The putative metallo-hydrolase YflN from Eubacteriales poses a problem of mixed chemistry. The helices and loops of its site present aliphatic and aromatic side chains alongside charged ones, so a binder must cover nonpolar surface without cutting charges off from water or a partner.

Target, possibly one domain of the protein: MLVTDGIHLIDGVKGAHVYVVTGLHTFLVDSGMPGQEDRILKYLNSIGLDPTAAEGIILTHYDIDHVGSAVILQKTMKCPLYAHSLEIPFINGQLKRHGIKRWLPLLTRPIYGKLTIPENICSLKDQKLFGEWEIIPTPGHTPGHIVLYRNGVAIVGDLFQGGELRLAPKFFTWDKEKLIESARTITSRPLRWILPGHGPATPASSHWLDNLQRTLK

Starting minibinder, 93 residues: MKKISRKELIERFKKLSEVLPEKYGLDANIVYANENIPGLIAFEIGDNLVVLIADNDDDDDDDVERDWRAVFFDEDADSFKEIDLEKLLKLGE

A model of the two together, with the target as the first chain:
């Protein structure tokens, strides 16, 4: 569904939300669980978007429910994958994910399928922009987690959940102090819309932003 | 354990969240229940994590009865152990 500023939230994707950014530049943000490629491609076709015209797929962080369909989409769409350099070793299998996240791909495989490892991922470490979108490092949930920001719209991955704007649970968080700092950084920016990986797209005029700031202390 | 729907499982764990603190002194919460990943639920009991995993059905319908596994995550061992879900749910009765 269209949310704001030519940004679509793809309905029915298993896992985290997948966003399509349209306009002067066209790209995807995240890719859902494994096996979501057909649902994503059908949505692109339904809005008249040629999948091969996309400039890339930006991965906010390494969690299985964000990167799960990235490999097959990369091949079908013939576009690059992008992630922060600190995420890449976890996505490409050089490093094991932290805590329960190490085991989630194994535990969920019977339901959602095998997580496929991408061969090539372009680094965003020193890149401050993707088109007109600012790339903001927001470590905490994962070491190299990023937010995309433009004109008061923030695509926030798992920095916080939508609706009630809650921080990620401790069992899914790499570094709680860095998560809090990153949340303070983003909520101090001018905001119109918060587009999370989980939960509803949230207007910044909602009272939940005030509640989140109280939680941040 | 008999098949149980996701909707009923969540209701049973919400009941556990009310009962465990009162009867056993254990704080308890559902800490992960994403409608876009319906086969995965996480439940905190005290300082421990229990993960609930559907075995073989990727249906979005919360009323569909499924087989569920319960696994306890051991942070110190970086491992998990399967536990008796029916026994856990009975604590809420």
């Amino acid at each position: 569904m269209l949310v704001t500023d030519g940004i679509h939230l793809i309905d029915g994707v298993k896992g985290a939300h997948v966003y399509v950014v349209t306009g002067l530049h066209t790209f995807l943000v995240d890719s859902g669980m494994p096996g979501q490629e057909d649902r994503i491609l059908k949505y692109l076709n339904s809005i008249g978007l040629d999948p091969t015209a996309a400039e890339g797929i930006i991965l906010t962080h390494y969690d299985i429910d964000h990167v799960g369909s990235a490999v097959i989409l990369q091949k079908t769409m013939k576009c690059p994958l992008y992630a922060h350099s600190l995420e890449i070793p976890f996505i490409n299998g050089q490093l094991k994910r932290h805590g329960i996240k190490r085991w989630l791909p194994l535990l969920t495989r019977p339901i959602y399928g095998k997580l496929t490892i991408p061969e090539n991922i372009c680094s965003l470490k020193d890149q401050k922009l993707f088109g007109e979108w600012e790339i903001i490092p927001t470590p905490g949930h994962t070491p190299g987690h990023i937010v995309l920001y433009r004109n008061g719209v923030a695509i926030v991955g798992d920095l916080f959940q939508g609706g009630e704007l809650r921080l990620a649970p401790k069992f899914f968080t790499w570094d709680k102090e860095k998560l809090i700092e990153s949340a303070r950084t983003i909520t101090s920016r001018p905001l119109r819309w918060i587009l999370p990986g989980h939960g509803p797209a949230t207007p910044a005029s909602s009272h939940w932003l005030d509640n989140l700031q109280r939680t941040l202390k | 354990m008999k098949k149980i729907s996701r909707k009923e499982l969540i209701e049973r764990f919400k009941k556990l969240s009310e009962v465990l603190p009162e009867k056993y002194g254990l704080d308890a919460n559902i800490v992960y229940a994403n409608e876009n990943i319906p086969g995965l639920i996480a439940f905190e009991i005290g300082d421990n994590l229990v993960v609930l995993i559907a075995d073989n059905d990727d249906d979005d319908d919360d009323d569909v009865e499924r087989d569920w596994r319960a696994v306890f995550f051991d942070e110190d061992a970086d491992s998990f152990k399967e536990i008796d879900l029916e026994k856990l749910l009975k604590l809420g009765e």

All structures and outcomes here are computed predictions, and none comes from an assay. Each design makes substitutions in the parent, the best-ranked binder up to that point, and is compared with it.

## Design 1: Positions 31 and 39

With Val31Ile/Gly39Glu, predicted affinity rises. In strand 1, Val31 only grazes target Pro169, whereas isoleucine rests against target Phe171. The loop glycine hydrogen-bonds to target Tyr112 through its backbone; glutamate also bonds to that residue and adds contact with target Ile111. The added surface may outweigh several contacts lost elsewhere. This design becomes the parent.

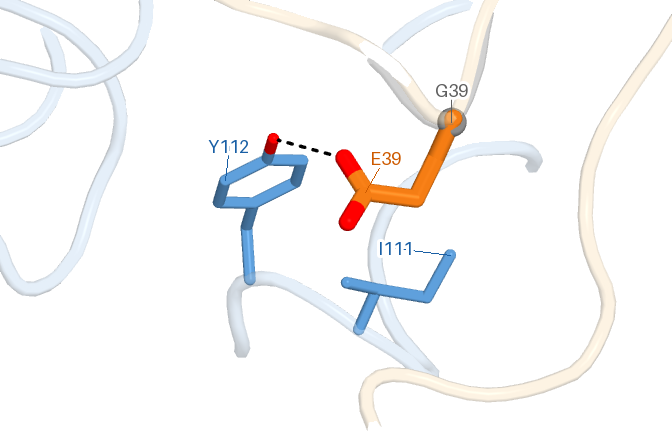
Gly39Glu beside target Ile111 and Tyr112, with the old side chain in gray, the new in orange and target residues in blue. Only one of the repeated predictions is pictured each time, with dashes for its possible hydrogen bonds; only those that persist from model to model count as bonds in the text.

## Design 2: Positions 46 and 54

Gly46Gln/Ala54Trp ranks far worse. Loop residue Gly46 has no lasting target contact, and Ala54 in strand 3 just brushes target Ile111. The variant cannot be placed reliably, so the cause is uncertain: tryptophan may be too bulky, or the loop may need glycine's flexibility.

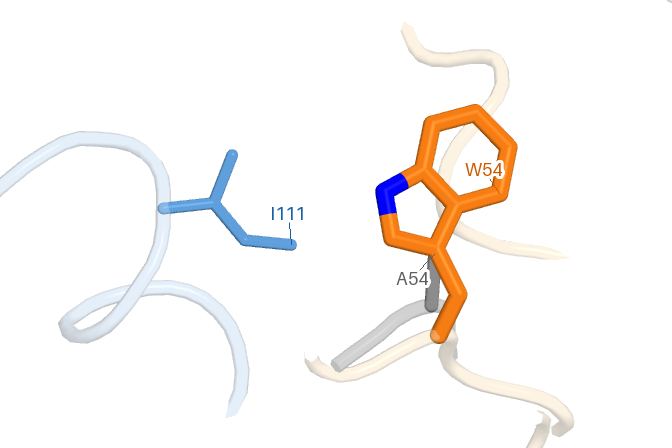
Ala54Trp near target Ile111.

## Design 3: Positions 40, 69 and 71

Leu40Ala/Arg69Met/Val71Asn is predicted to be severely damaging. In the parent, Leu40 in strand 2 makes no persistent target contact, while Arg69 and Val71 in strand 4 skim target Leu107. No dependable binding arrangement emerges. Removing nonpolar bulk from two strands may unsettle the binder's sheet.

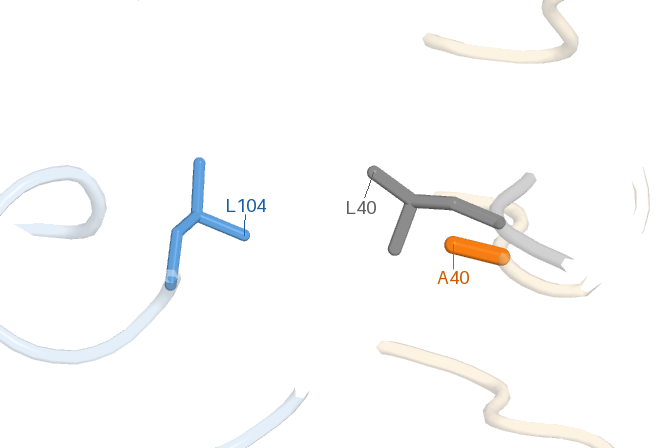
Leu40Ala near target Leu104.

## Design 4: Positions 44 and 73

The predicted effect of Glu44Met/Phe73Val is strongly negative. Methionine in strand 2 keeps contact with target Phe171 but forfeits the salt bridge to target Lys170. In strand 4, phenylalanine spans target Gly99, Ile100 and Trp103, while valine reaches only Ile100. Binder Asp78 also loses its hydrogen bond to that tryptophan. Any of these losses could contribute.

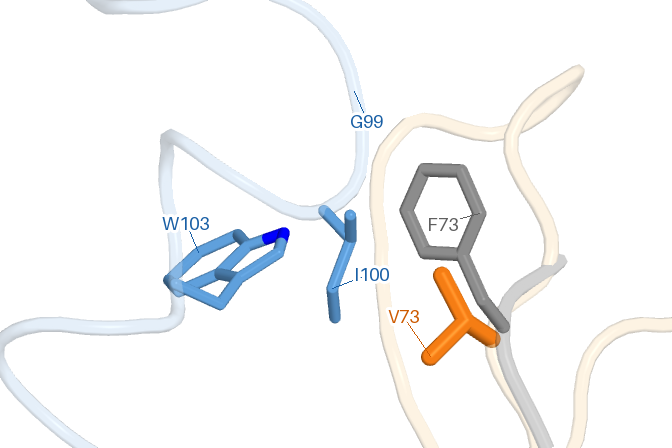
Phe73Val with target Gly99, Ile100 and Trp103.

## Design 5: Positions 13, 34 and 80

Phe13Leu/Asn34Asp/Phe80Val ranks better. Position 13, in helix 1, stays off the interface. Loop residue 34 keeps its hydrogen bond to target His198 and fits against it more closely, plausibly because a carboxylate suits histidine. In strand 5, valine retains target Trp103 but gives up target Leu106 and Leu107. Binder Glu39 gains a salt bridge to target Lys14, and binder Asn36 a hydrogen bond to target His17. All three substitutions enter the parent, their separate effects unknown.

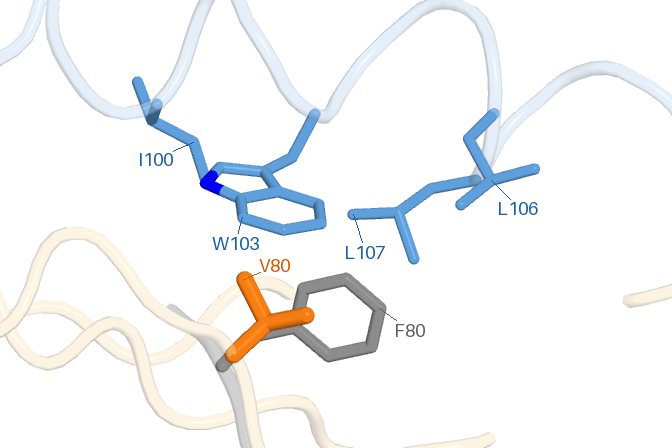
Phe80Val with target Ile100, Trp103, Leu106 and Leu107.

## Design 6: Positions 34, 49 and 73

Predicted affinity falls with Asp34Lys/Leu49Met/Phe73Tyr. Lysine still touches target His198 but loses the hydrogen bond, a plausible cost of replacing an acceptor with a cation. Methionine in strand 3 keeps leucine's contacts with target Ile100 and Phe171 and adds target Phe172. Tyrosine covers the same residues as phenylalanine.

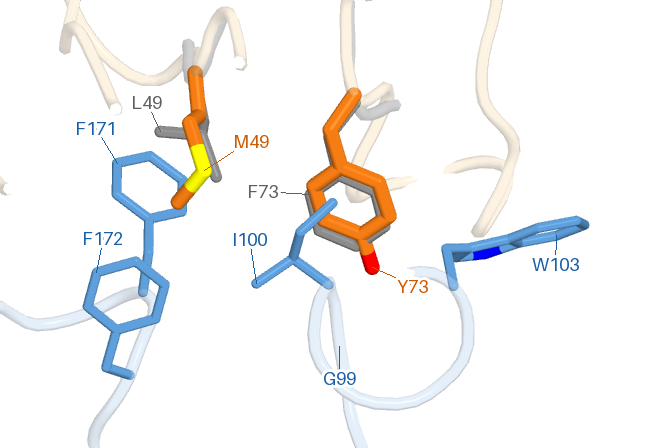
Phe73Tyr and Leu49Met with target Gly99, Ile100, Trp103, Phe171 and Phe172.

## Design 7: Positions 56 and 73

Asn56Asp/Phe73Tyr is predicted to be tolerated, ranking about level with the parent, which is retained. Loop residue 56 remains at the fringe of target Ile111, and tyrosine preserves the contacts with target Gly99, Ile100 and Trp103. This suggests that design 6 suffers from its other substitutions.

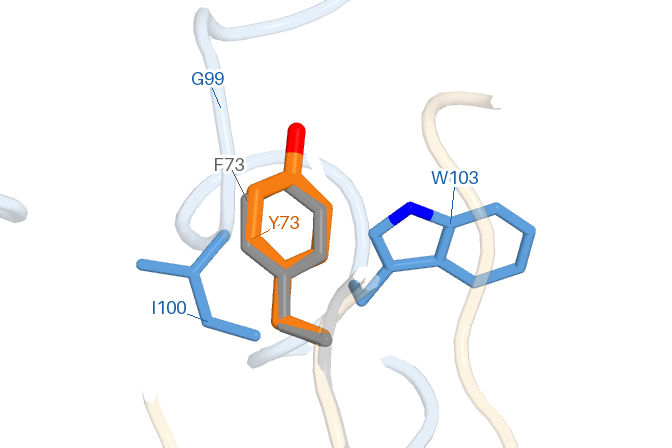
Phe73Tyr against target Gly99, Ile100 and Trp103.

## Design 8: Positions 78 and 80

For Asp78Val/Val80Leu, the predicted effect is negative. In strand 5, Asp78 forms a salt bridge with target Arg102 and a hydrogen bond with target Trp103. Valine can make neither and hardly reaches the tryptophan, which leucine at 80 continues to touch. The lost polar pairing is the likelier cause, although contacts also shift elsewhere.

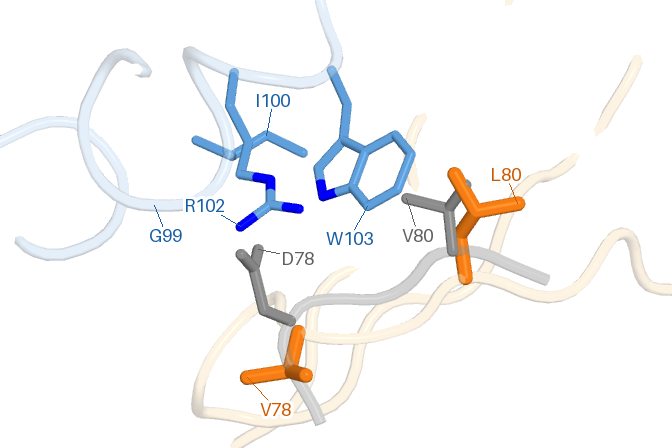
Asp78Val and Val80Leu with target Gly99, Ile100, Arg102 and Trp103.

## Design 9: Positions 37 and 49

Predicted affinity falls sharply with Ile37His/Leu49Met. Loop residue Ile37 lies against target Gly15, Asp65 and Tyr112; histidine keeps Gly15 and exchanges the others for target Met33. Methionine at 49 preserves leucine's contacts. Binder Glu39 and Asp60 lose their salt bridges to target Lys14 as binder Asp59 gains one, suggesting that the rigid, polar ring disturbs the local fit.

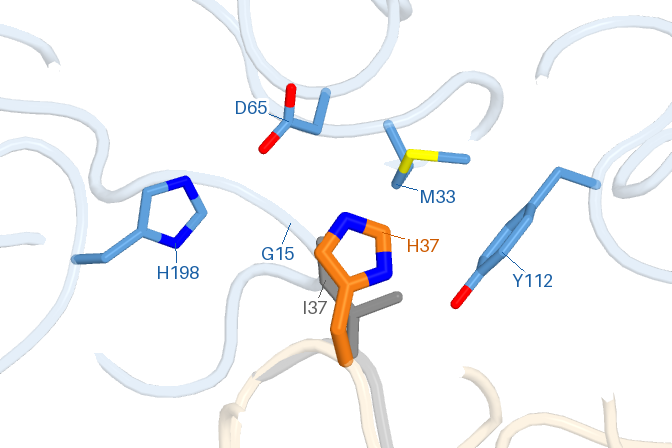
Ile37His among target Gly15, Met33, Asp65, Tyr112 and His198.

## Design 10: Positions 47 and 49

Asp47Val/Leu49Met ranks worse. Valine removes a loop carboxylate from the edge of target Lys170, perhaps weakening an attraction, and only brushes target Phe171. Methionine again touches target Ile100 and Phe171. Every design carrying it has fared poorly, but always alongside other substitutions.

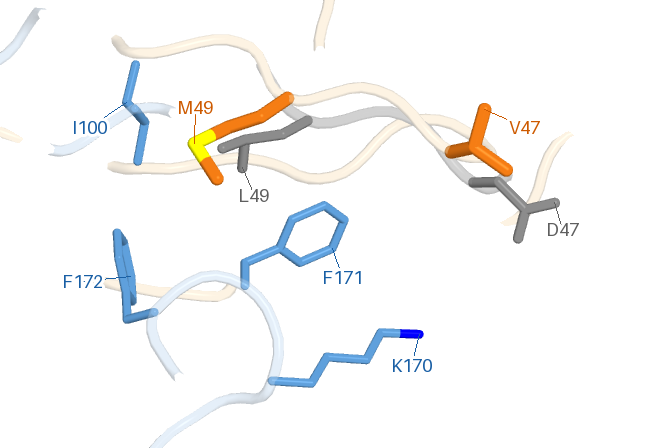
Leu49Met and Asp47Val with target Ile100, Lys170, Phe171 and Phe172.

## Design 11: Positions 51 and 55

The prediction for Val51Tyr/Asp55Met is strongly negative. In strand 3, tyrosine touches target Ile100 just as valine does, while loop residue 55 moves from the margin of target Ile111 onto target Pro110. Binder Ile31 and Ala42 lose contact with target Pro169 and Phe172, respectively. Crowding by tyrosine is possible, but the contacts do not explain so large a drop.

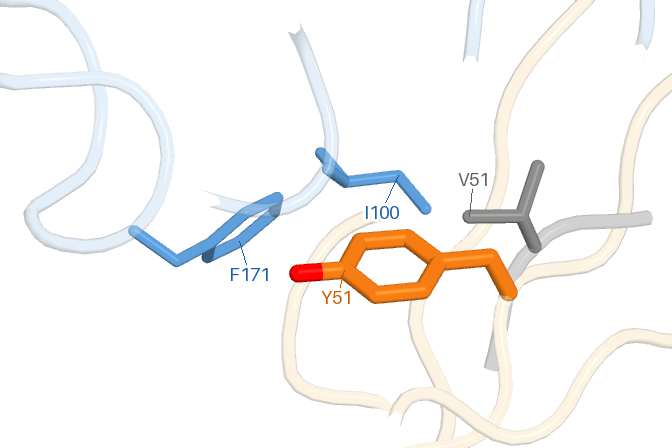
Val51Tyr with target Ile100 and Phe171.

## Design 12: Positions 37 and 42

Ile37Met/Ala42Phe is predicted to be advantageous. Flexible methionine keeps target Gly15 and Asp65 and trades target Tyr112 for Met33. In strand 2, alanine touches only target Phe172, whereas phenylalanine also reaches target Leu104, probably filling nonpolar space. Binder Tyr32 gains contact with target Gln161 and a hydrogen bond to target His198. The pair is carried into the parent.

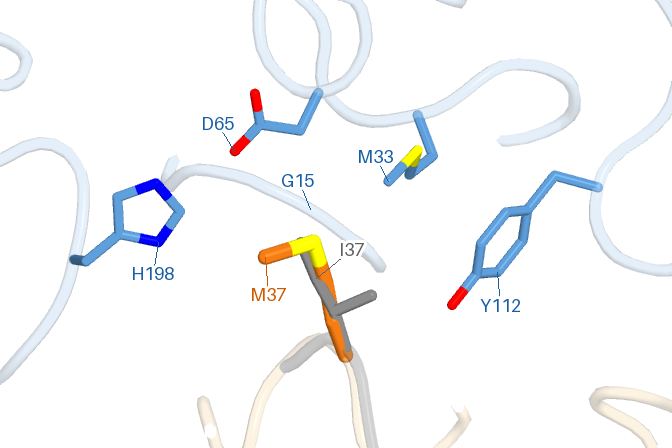
Ile37Met among target Gly15, Met33, Asp65, Tyr112 and His198.

## Design 13: Positions 34 and 39

With Asp34Thr/Glu39Tyr, predicted affinity drops. Threonine lets go of target His198. Tyrosine still lies against target Ile111 and Tyr112, but lacks glutamate's hydrogen bond to the latter and its salt bridge to target Lys14. Nonpolar contact apparently does not replace what these two carboxylates supply.

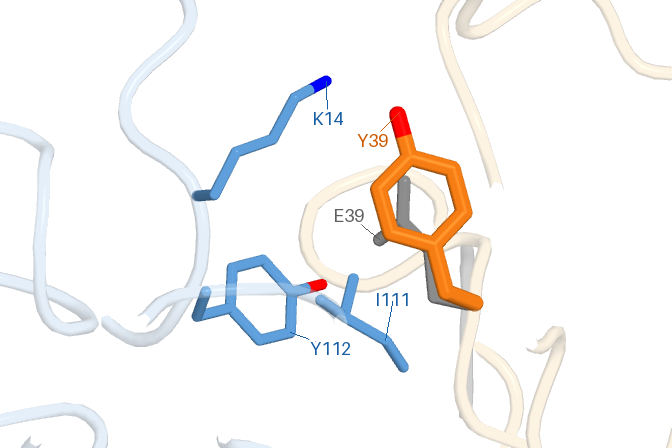
Glu39Tyr with target Lys14, Ile111 and Tyr112.

## Design 14: Positions 42, 44 and 73

Phe42Gln/Glu44Gln/Phe73Tyr ranks worse. Glutamine at 42 keeps target Phe172 but loses target Leu104. At 44, the neutral amide stays against target Phe171 without the salt bridge to target Lys170. Tyrosine at 73 keeps the usual contacts, so the strand 2 changes are the likelier causes.

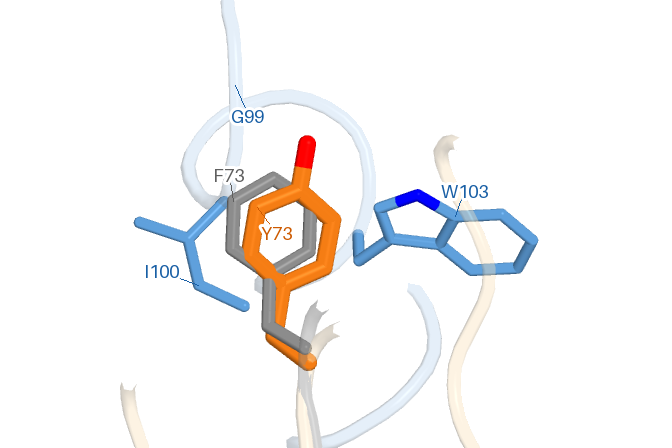
Phe73Tyr beside target Gly99, Ile100 and Trp103.

## Design 15: Positions 36, 42 and 60

Asn36Ile/Phe42Leu/Asp60Tyr is predicted to be damaging. Loop residue Asn36 makes a backbone hydrogen bond with target Gly15 and another hydrogen bond to target His17; isoleucine loses both and lies along target Gly12, Val13 and Lys14. Leucine at 42 falls short of target Leu104, and loop residue 60 gives up its salt bridge to target Lys14. The cost cannot be apportioned.

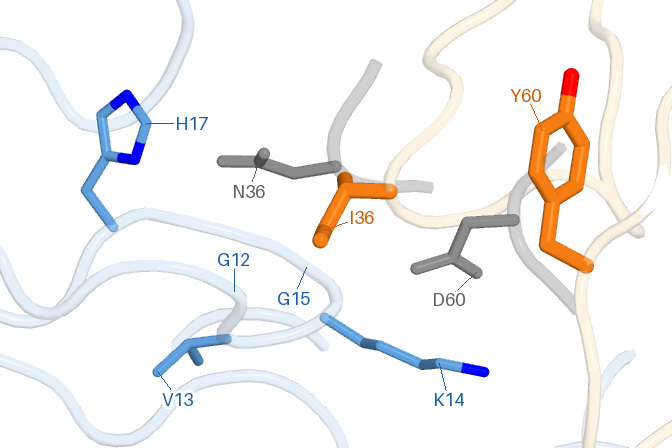
Asn36Ile and Asp60Tyr with target Gly12, Val13, Lys14, Gly15 and His17.

## Design 16: Positions 60 and 69

The predicted effect of Asp60Trp/Arg69Val is negative. Tryptophan abandons the salt bridge to target Lys14, and valine loses arginine's faint contact with target Leu107. Neither finds a new partner. As in design 15, the missing charge at 60 may matter.

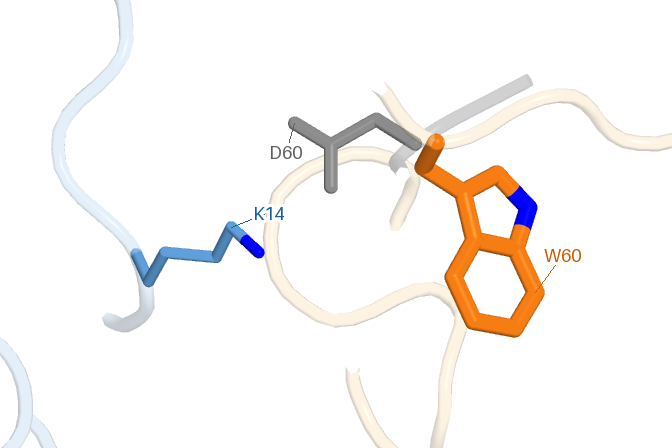
Asp60Trp near target Lys14.

## Design 17: Positions 57 and 73

Asp57Ala/Phe73Tyr leaves predicted affinity essentially unchanged, and the parent stands. Loop residue 57 loses its backbone hydrogen bond to target Lys14 and its contact with target Ile111, so these appear dispensable. Tyrosine again reproduces phenylalanine's contacts.

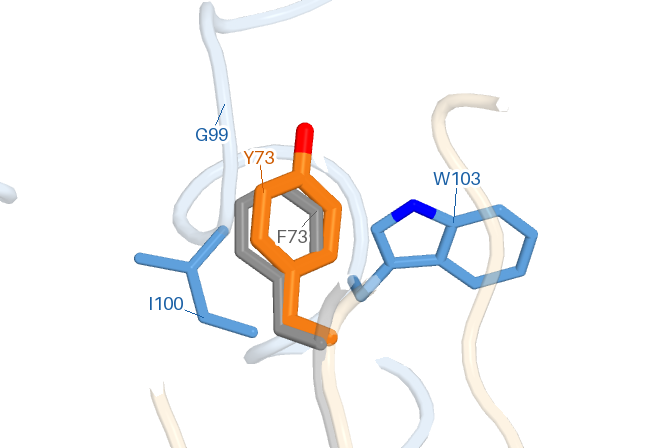
Phe73Tyr alongside target Gly99, Ile100 and Trp103.

## What the site asks of a binder

Design 12 is the best overall, ranking far above the start with a confidently modelled interface. It carries Phe13Leu/Val31Ile/Asn34Asp/Ile37Met/Gly39Glu/Ala42Phe/Phe80Val.

Final sequence: MKKISRKELIERLKKLSEVLPEKYGLDANIIYADENMPELIFFEIGDNLVVLIADNDDDDDDDVERDWRAVFFDEDADSVKEIDLEKLLKLGE

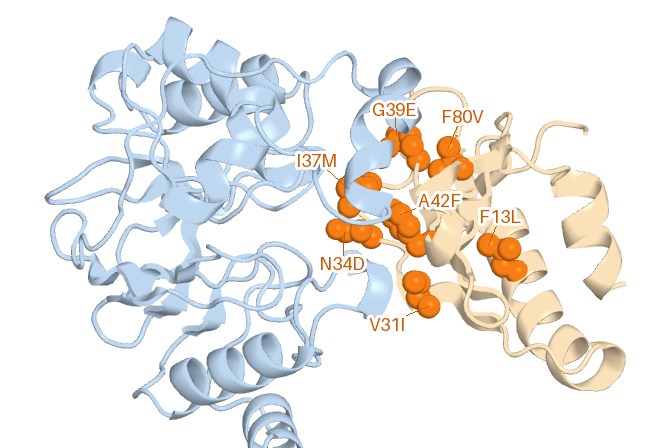
The final complex, with the target in pale blue, the binder in pale orange and side chains that differ from the start as orange spheres.

The predictions favor a nonpolar sheet face supported by specific polar pairs, although no substitution is tested alone. On the binder, Phe42 bridges target Leu104 and Phe172, and phenylalanine or tyrosine at 73 covers target Gly99, Ile100 and Trp103. Aliphatic binder residues at 31, 49, 51 and 53 meet target Phe171, Ile100, Leu107 and Ile111 between them, while flexible Met37 fits beside target Gly15, Met33 and Asp65.

Binder carboxylates are favored at 34 for target His198, at 39 and 60 for target Lys14, at 44 for target Lys170, and at 78 for target Arg102 and Trp103. Binder Asn36 adds hydrogen bonds to target Gly15 and His17.

The predictions argue against removing these polar partners, shrinking binder residues 42 or 73, or stripping nonpolar bulk from 40 and 71. Designs with histidine at 37, methionine at 49 or large aromatics at 51 or 54 also fare poorly, so added bulk seems to pay only where the site has room for it.